Mutating a minibinder against the preprotein translocase SecA

The starting design was a helical minibinder of 64 residues, modelled against the edge of a β-sheet in the preprotein translocase SecA from Echinimonadaceae. The target sequence may represent just one domain of that protein.

Target: MKINLCPCGSNLKTKDCCAAIHLSAKLARHPEQLMRARYTAHATKNVAFILASWHPSTRPEDSAAIQQWNDECTWLALNVAQSRKLGSKGLVEFVALYRQGGQLKQHHEVANFKFEKGQWWYVDRTD

Starting design: QIFSKRTKKIIGNFLIRMLKQGMDITEEINLKQGISVIRDLLKDEPDNADLQEVLRILEEKANQ

Here is the predicted structure of the unmutated complex.
Amino acid sequence: MKINLCPCGSNLKTKDCCAAIHLSAKLARHPEQLMRARYTAHATKNVAFILASWHPSTRPEDSAAIQQWNDECTWLALNVAQSRKLGSKGLVEFVALYRQGGQLKQHHEVANFKFEKGQWWYVDRTD
Amino acid sequence: QIFSKRTKKIIGNFLIRMLKQGMDITEEINLKQGISVIRDLLKDEPDNADLQEVLRILEEKANQ
């Protein structure tokens, strides 16, 4: 995509969508907005944001696996199947389409979020 | 890998979007996977002109 629209599929310019959240995570008012920003961070190899938006209780100790996956994958599309906010808890179900080793692949996740200290955090996934 | 009906629709919409933006869709996906997905989608929507055009382009490239 060469036209500056956000990779998350919002049809907004990246600077007015996920990139703004990358600069200030508090701008994500809903867990879906944070999930879209984290997808865009994967797609643009912004590992710092992926870690910084991860809740400390579940944050991985190192980023090597994340960096390697992002280097091996091209993220193509995001579909948000559902998103819910109940008080300080959020849930987002999504499918991300990517290419790896010349093959189309999908990543399906039901992601849990928590609102804490004035912002949303990615916590973990429901399997 | 077997794609769900939902994932096939995501793939189809992605390819249509890229085509309408003037991009070369044959370089973004595995041609065999793409052709299979689009053919499956066309079974449900045989008159979808956008899907027909995507299929035509992918099949043309695969025959080169």

The binder's first helix lay across the target's strands, with Thr7 hydrogen-bonded to target Gln106 and with Ile10, Ile11 and Phe14 covering a largely nonpolar patch that included target Leu76, Val95, Leu97 and Leu104. The second helix met the target around Arg99 and Leu104, and Phe3 reached in from the N-terminal loop. Each mutant was built on, and compared with, the best design so far, called the template. All structures and outcomes here were computed, and none was checked in the laboratory.

Mutant 1. Phenylalanine 14 rested on target Leu76, Ala77 and Leu97, while arginine 17 had no lasting contact. Phenylalanine 14 to tyrosine with arginine 17 to tryptophan: a far worse binder, by prediction. No reliable placement on the target emerged. Two enlarged side chains a helical turn apart may have crowded the site, but neither could be blamed individually.

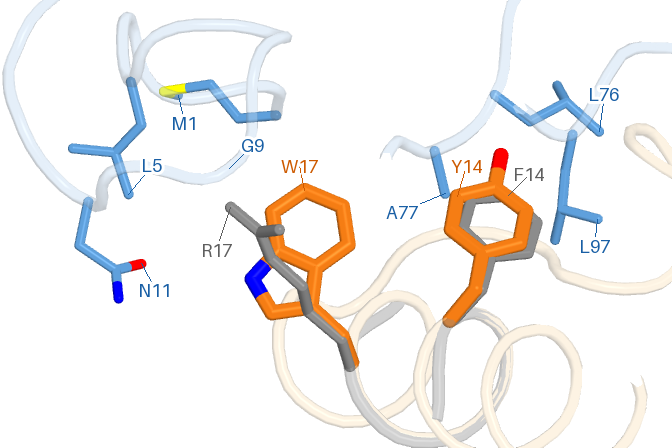
Phenylalanine 14 to tyrosine and arginine 17 to tryptophan near target Leu5, Leu76, Ala77 and Leu97, with old side chains gray, new ones orange and target residues blue. Dashes in these pictures mark polar contacts in a single prediction; only those that persist from model to model count as bonds in the text.

Mutant 2. Phenylalanine 3, which lay against target Leu104 and Lys105, was changed to lysine, along with arginine 17 to alanine, glutamine 21 to alanine and glutamate 27 to asparagine. Those last three had made little or no contact. Following these mutations, the binder was predicted to bind far less tightly, and its position became uncertain. Trading a ring for a positive charge beside a target lysine was one plausible cause.

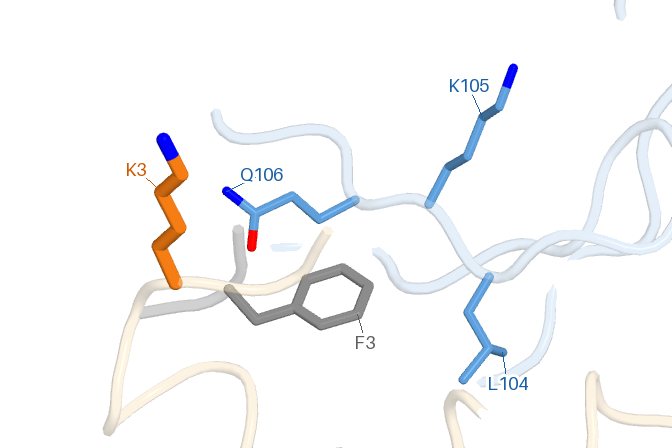
Phenylalanine 3 to lysine, overlaid on the template's pose, with target Leu104, Lys105 and Gln106.

Mutant 3. This combined phenylalanine 3 to histidine, phenylalanine 14 to tryptophan, arginine 17 to histidine and glutamine 33 to methionine. Both phenylalanines had covered nonpolar surface, and Gln33 had hydrogen-bonded to the backbone of target Leu104. In the model, the mutations made it bind worse. The binder shifted: Trp14 additionally reached target Leu104 and His17 met target Leu5, but His3 lost its hold and Met33 gave up the hydrogen bond. Ile11 and Ile29 also left target Leu104, so the gains apparently did not repay the losses.

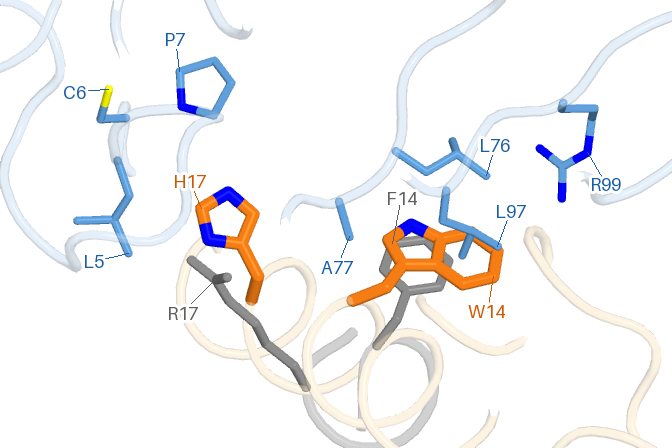
Phenylalanine 14 to tryptophan and arginine 17 to histidine, with target Leu5, Leu76, Ala77 and Leu97.

Mutant 4. Isoleucine 11 sat against target Leu97 and Leu104. Isoleucine 11 to alanine: a much poorer predicted binder. The model found no convincing docked arrangement. A lone methyl group probably left a gap between the two leucines, in the middle of the interface.

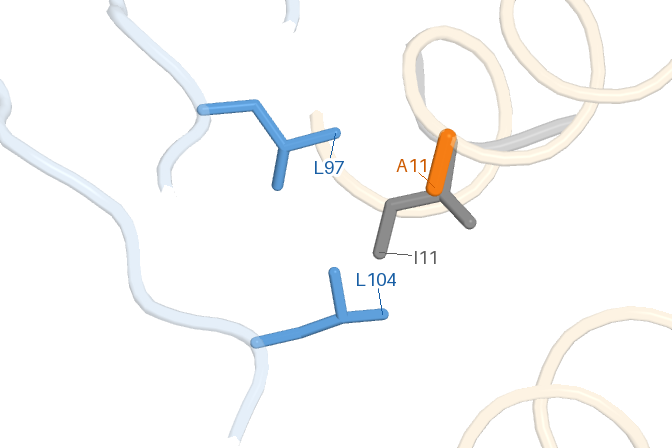
Isoleucine 11 to alanine, overlaid on the template's pose, with target Leu97 and Leu104.

Mutant 5. The mutations were arginine 6 to methionine, glutamate 27 to serine, isoleucine 29 to glycine and asparagine 30 to glutamate. Arg6 had formed a salt bridge with target Glu93, Ile29 had leaned on target Leu104, and the other two had only brushed the target. Afterwards, the binder was predicted to bind more tightly, and it became the template. Glu30 lay along target Arg99, Gly102, Gln103 and Leu104, taking over from Glu28 as the salt-bridge partner of that arginine. Ser27 hydrogen-bonded to the backbone of target Gly102, and Arg17 to that of target Leu76. Met6 and Gly29 made only faint contact. A closer fit around the target's loop probably outweighed the lost contacts, though the credit belonged to the set.

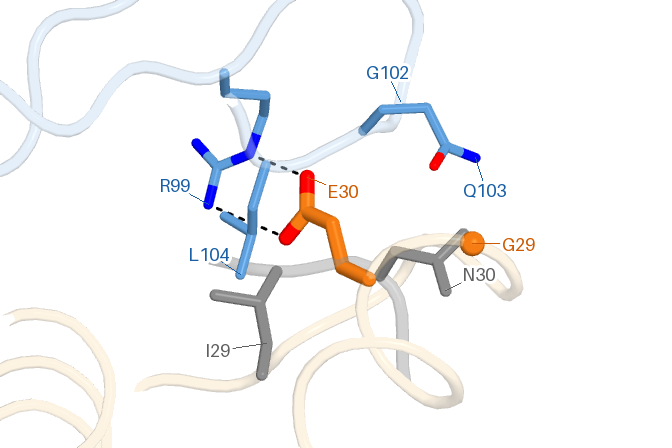
Asparagine 30 to glutamate and isoleucine 29 to glycine, with target Arg99, Gly102, Gln103 and Leu104.

Mutant 6. Phenylalanine 14, now resting on target Leu76 and Leu97, was changed to tyrosine, and leucine 15, which had no regular contact, to phenylalanine. The pair made it bind better in the prediction, and both were carried forward. Tyr14 kept the leucine contacts and added a hydrogen bond to target Arg99, while Phe15 grazed target Leu104 and Met6 settled against target Ala81. Tyrosine had also been present in mutant 1, so that failure likely reflected the accompanying tryptophan or the earlier template.

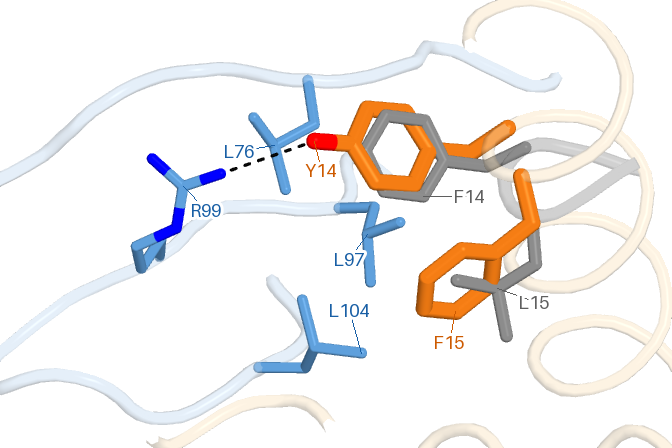
Phenylalanine 14 to tyrosine and leucine 15 to phenylalanine, with target Leu76, Leu97, Arg99 and Leu104.

Mutant 7. Tyrosine 14 linked target Leu76, Leu97 and Arg99. Tyrosine 14 to leucine: a weaker binder, as modelled. Leu14 reached only target Leu76, and Arg17 lost its hydrogen bond to that residue's backbone. Being nonpolar was evidently not enough, and the ring's reach seemed to matter.

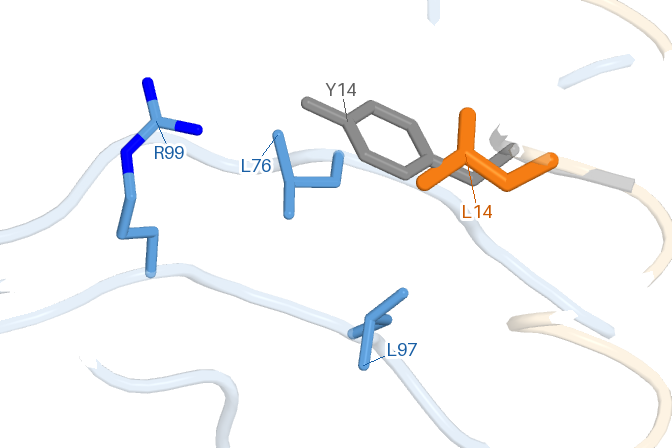
Tyrosine 14 to leucine, with target Leu76, Leu97 and Arg99.

Mutant 8. This carried glutamine 1 to lysine, phenylalanine 3 to tyrosine, isoleucine 11 to leucine and arginine 17 to glutamate. Gln1 had only skimmed the target, Phe3 and Ile11 had both touched target Leu104, and Arg17 had bonded to the backbone of target Leu76. Following these mutations, the binder was expected to bind far less tightly. It had no dependable pose. Glutamate cannot donate a hydrogen bond as arginine does, and leucine branches differently from isoleucine, so several causes were possible.

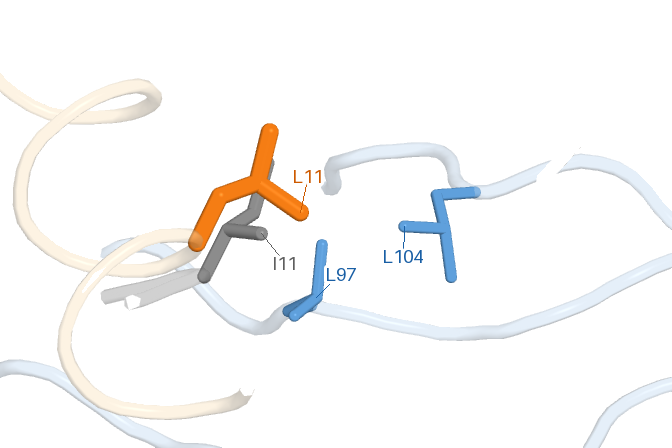
Isoleucine 11 to leucine, with target Leu97 and Leu104.

Mutant 9. Phenylalanine 3 to serine and isoleucine 11 to methionine replaced the residues that covered target Leu104 together with target Lys105 and Leu97, respectively. They made the binder far worse in computed binding. Ser3 had no stable contact, Met11 retained only target Leu104, and the binder slid so that Ile10 met target Ala77, Leu78 and Ala96. A small polar residue and a flexible, unbranched one probably held the helix in place less well.

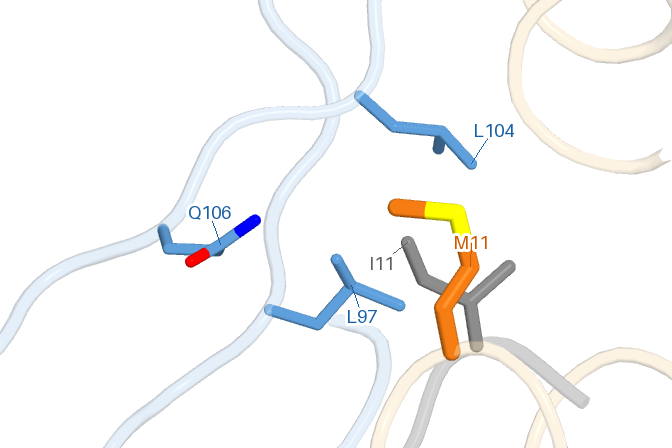
Isoleucine 11 to methionine, with target Leu97, Leu104 and Gln106.

Mutant 10. Threonine 7 nestled against target Gln106 and hydrogen-bonded to it. Threonine 7 to glutamate: a far worse predicted binder. Glu7 still touched that glutamine, with a hydrogen bond now involving backbone, but Met6 came away from target Ala81 and Ile10 from target Leu97. The longer, charged side chain may have propped the helix off the sheet.

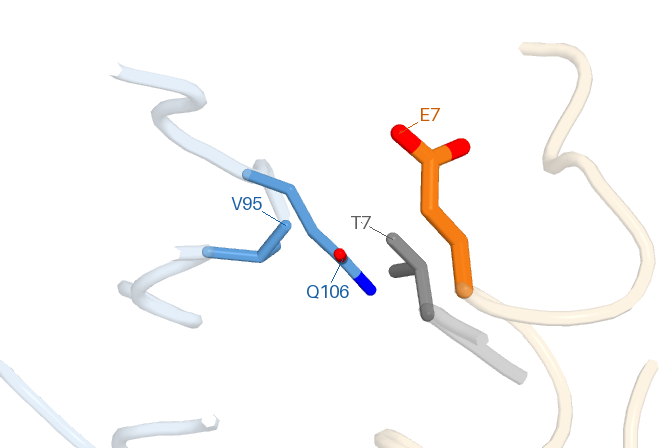
Threonine 7 to glutamate, with target Val95 and Gln106.

Mutant 11. Glutamine 33 lay against target Leu104 and hydrogen-bonded to its backbone. Following the mutation of glutamine 33 to tryptophan, the binder was predicted to bind much less tightly. It could not be placed with any certainty. Either the ring's bulk or the loss of the amide could have been responsible.

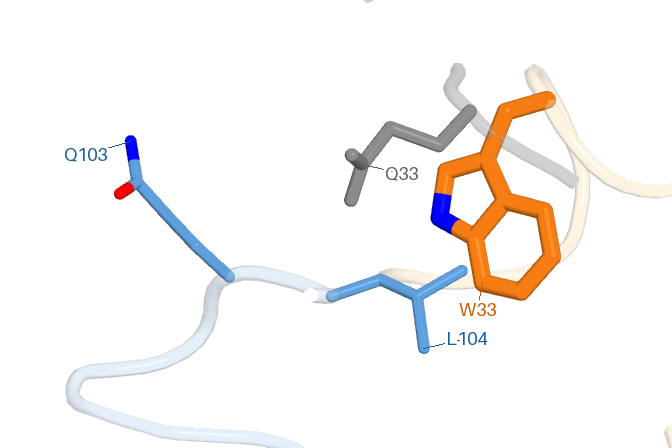
Glutamine 33 to tryptophan, with target Gln103 and Leu104.

Mutant 12. The same backbone-bonding residue was changed again, glutamine 33 to leucine. According to the model, this made it bind far worse, with no trustworthy pose. Leucine is close to glutamine in size, which pointed to the missing hydrogen bond more than to bulk.

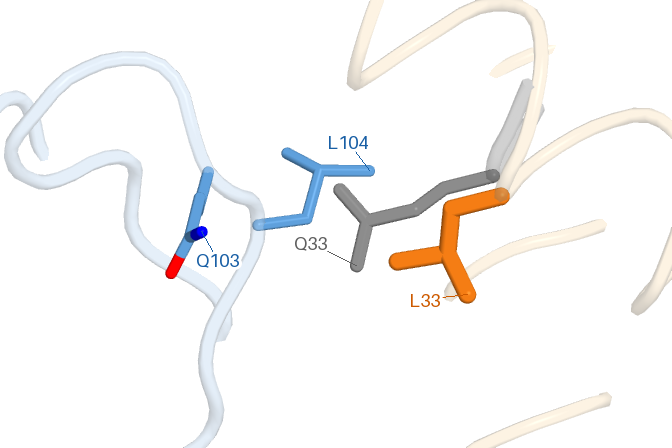
Glutamine 33 to leucine, with target Gln103 and Leu104.

Mutant 13. Glycine 34, in the second helix, had no persistent contact with the target. Glycine 34 to alanine: a better predicted binder, and the new template. Ala34 only brushed target Leu104, but Thr26 now lay against target Arg99 and hydrogen-bonded to it. Alanine favors a helix more than glycine does, so it may have steadied this part of the binder.

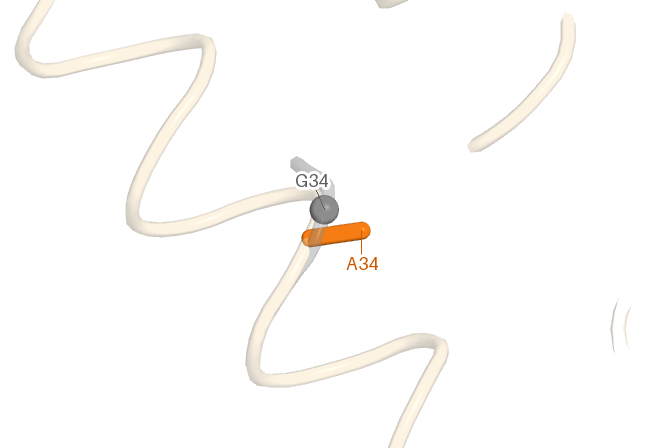
Glycine 34 to alanine, with no target residue near enough to be drawn.

Mutant 14. Aspartate 44 in the second helix and alanine 62 in the third both lacked target contacts. Following aspartate 44 to glutamate and alanine 62 to leucine, the binder was predicted to bind about as tightly as the template, which was retained. Neither new side chain engaged the target, which probably explained the lack of effect.

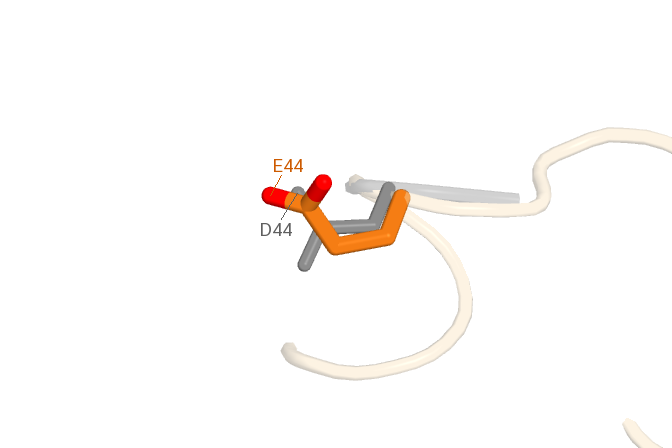
Aspartate 44 to glutamate, with no target residue close enough to show.

Mutant 15. The mutations were phenylalanine 3 to lysine, serine 4 to alanine, glutamate 30 to proline and glutamine 33 to leucine. Phe3 had spanned target Leu104 to Gln106, and Ser4 had made only a glancing contact. Glu30 had paired with target Arg99 and bonded backbone to backbone with target Gly102, while Gln33 had held the backbone of target Leu104. The set made predicted binding far worse, and no credible pose remained. Leu33 had already been damaging alone, and proline, lacking both a charge and a backbone NH, likely compounded the harm.

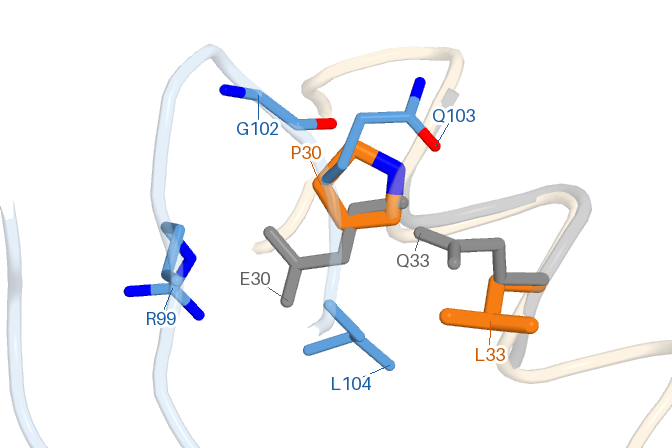
Glutamate 30 to proline and glutamine 33 to leucine, overlaid on the template's pose, with target Arg99, Gly102, Gln103 and Leu104.

Mutant 16. Besides its hydrogen bond, glutamine 33 now had close contact with both target Gln103 and Leu104. Glutamine 33 to valine: a much weaker binder in the model. Val33 made no lasting contact, Thr26 released target Arg99, and Phe3 left target Gln106. This again suggested that the site needed glutamine's reach and its amide.

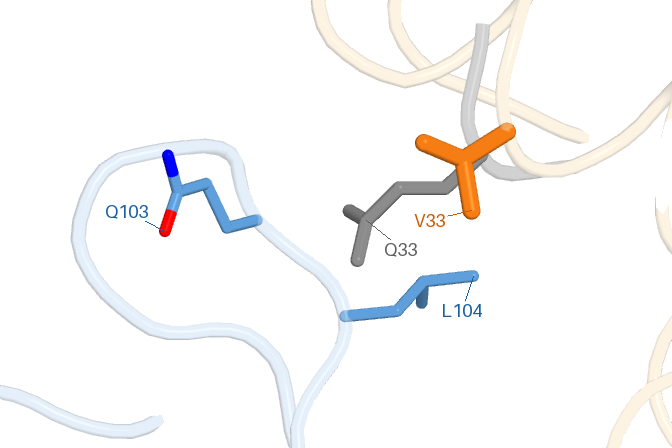
Glutamine 33 to valine, with target Gln103 and Leu104.

Mutant 17. This combined phenylalanine 3 to asparagine, methionine 6 to tyrosine, threonine 26 to aspartate and serine 27 to threonine. Phe3 had covered target Leu104 to Gln106, Met6 had touched target Ala81 and Val95, and Thr26 and Ser27 had bonded to target Arg99 and Gly102, respectively. With these mutations, the binder was expected to bind far less tightly. The pose moved. Tyr6 gained a hydrogen bond to target Asn79 and Asp26 a salt bridge with target Arg99, but Asn3 disengaged and Thr27 lost the bond to target Gly102. The new polar contacts apparently could not replace those anchors.

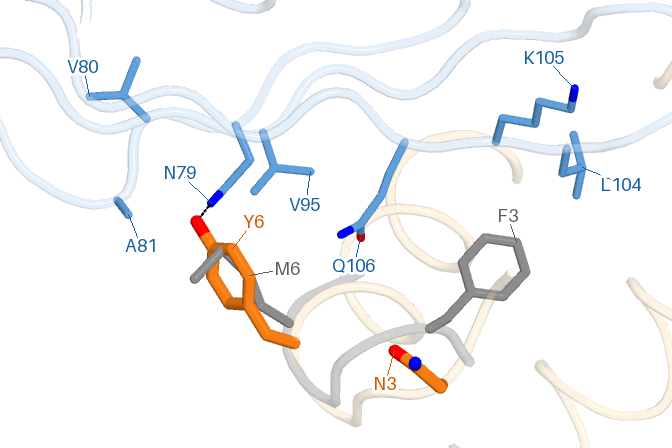
Methionine 6 to tyrosine and phenylalanine 3 to asparagine, with target Asn79, Ala81, Val95 and Leu104 to Gln106.

Mutant 18. The mutations were isoleucine 11 to valine, phenylalanine 15 to glutamate, aspartate 24 to tyrosine and glutamine 33 to isoleucine. Asp24 had merely grazed target Arg99, while the other three had all pressed on target Leu104. Together they made it bind far worse by prediction, leaving its placement unresolved. Reducing the nonpolar cover on that leucine, adding a charge beside it and removing the bond to its backbone could each have contributed.

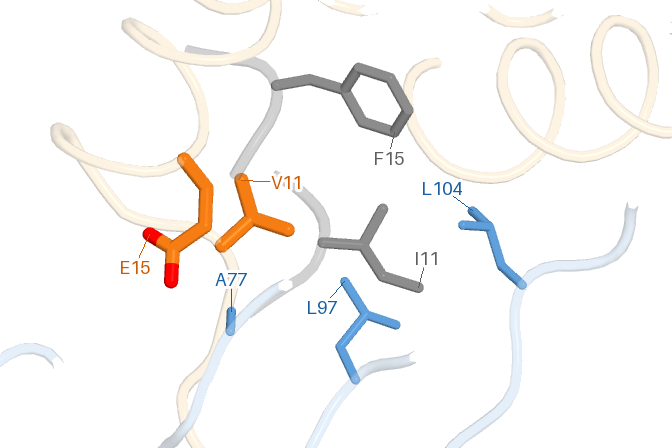
Isoleucine 11 to valine and phenylalanine 15 to glutamate, overlaid on the template's pose, with target Ala77, Leu97 and Leu104.

Mutant 19. Leucine 19, in the first helix, had no consistent contact with the target. Leucine 19 to methionine: a worse predicted binder. Met19 made no contact either, yet Thr26 lost target Arg99 and Ser27 lost its bond to target Gly102. The effect seemed indirect, perhaps through the packing that supported the binder's loop.

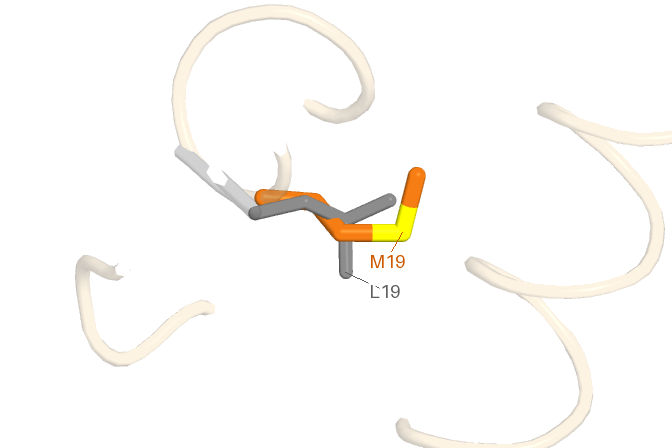
Leucine 19 to methionine, with no target residue within drawing range.

The best design overall was mutant 13, which was predicted to bind far better than the start, with a confidently modelled interface. It carried Met6, Tyr14, Phe15, Ser27, Gly29, Glu30 and Ala34.

Final design: QIFSKMTKKIIGNYFIRMLKQGMDITSEGELKQAISVIRDLLKDEPDNADLQEVLRILEEKANQ

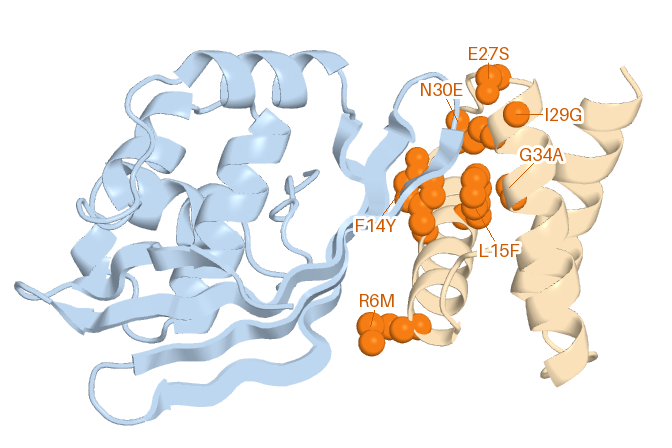
The whole final complex, with the target pale blue, the binder pale orange and the side chains that differ from the start as orange spheres.

The predictions favored a close nonpolar fit over target Leu76, Val95, Leu97 and Leu104. The binder supplied it with Ile10, Ile11 and an aromatic ring at position 14, flanked by Phe3, Met6 and Phe15. Tyrosine was the residue kept at position 14, although its hydrogen bond to target Arg99 was not evident in the final model. Every mutant that replaced Phe3 or Arg17 fared worse, but neither was ever changed alone.

Around that patch, the predictions favored precisely placed polar groups: a compact Thr7 at target Gln106, Glu30 and Thr26 at target Arg99, and Arg17, Ser27 and Gln33 bonding to the backbone of target Leu76, Gly102 and Leu104, respectively. Alanine 34 and leucine 19 appeared to help by supporting the binder's shape. The clearest things to avoid were shrinking Ile11, losing the ring at position 14, putting a long acidic side chain at position 7, and exchanging the amide of Gln33 for a hydrophobic side chain.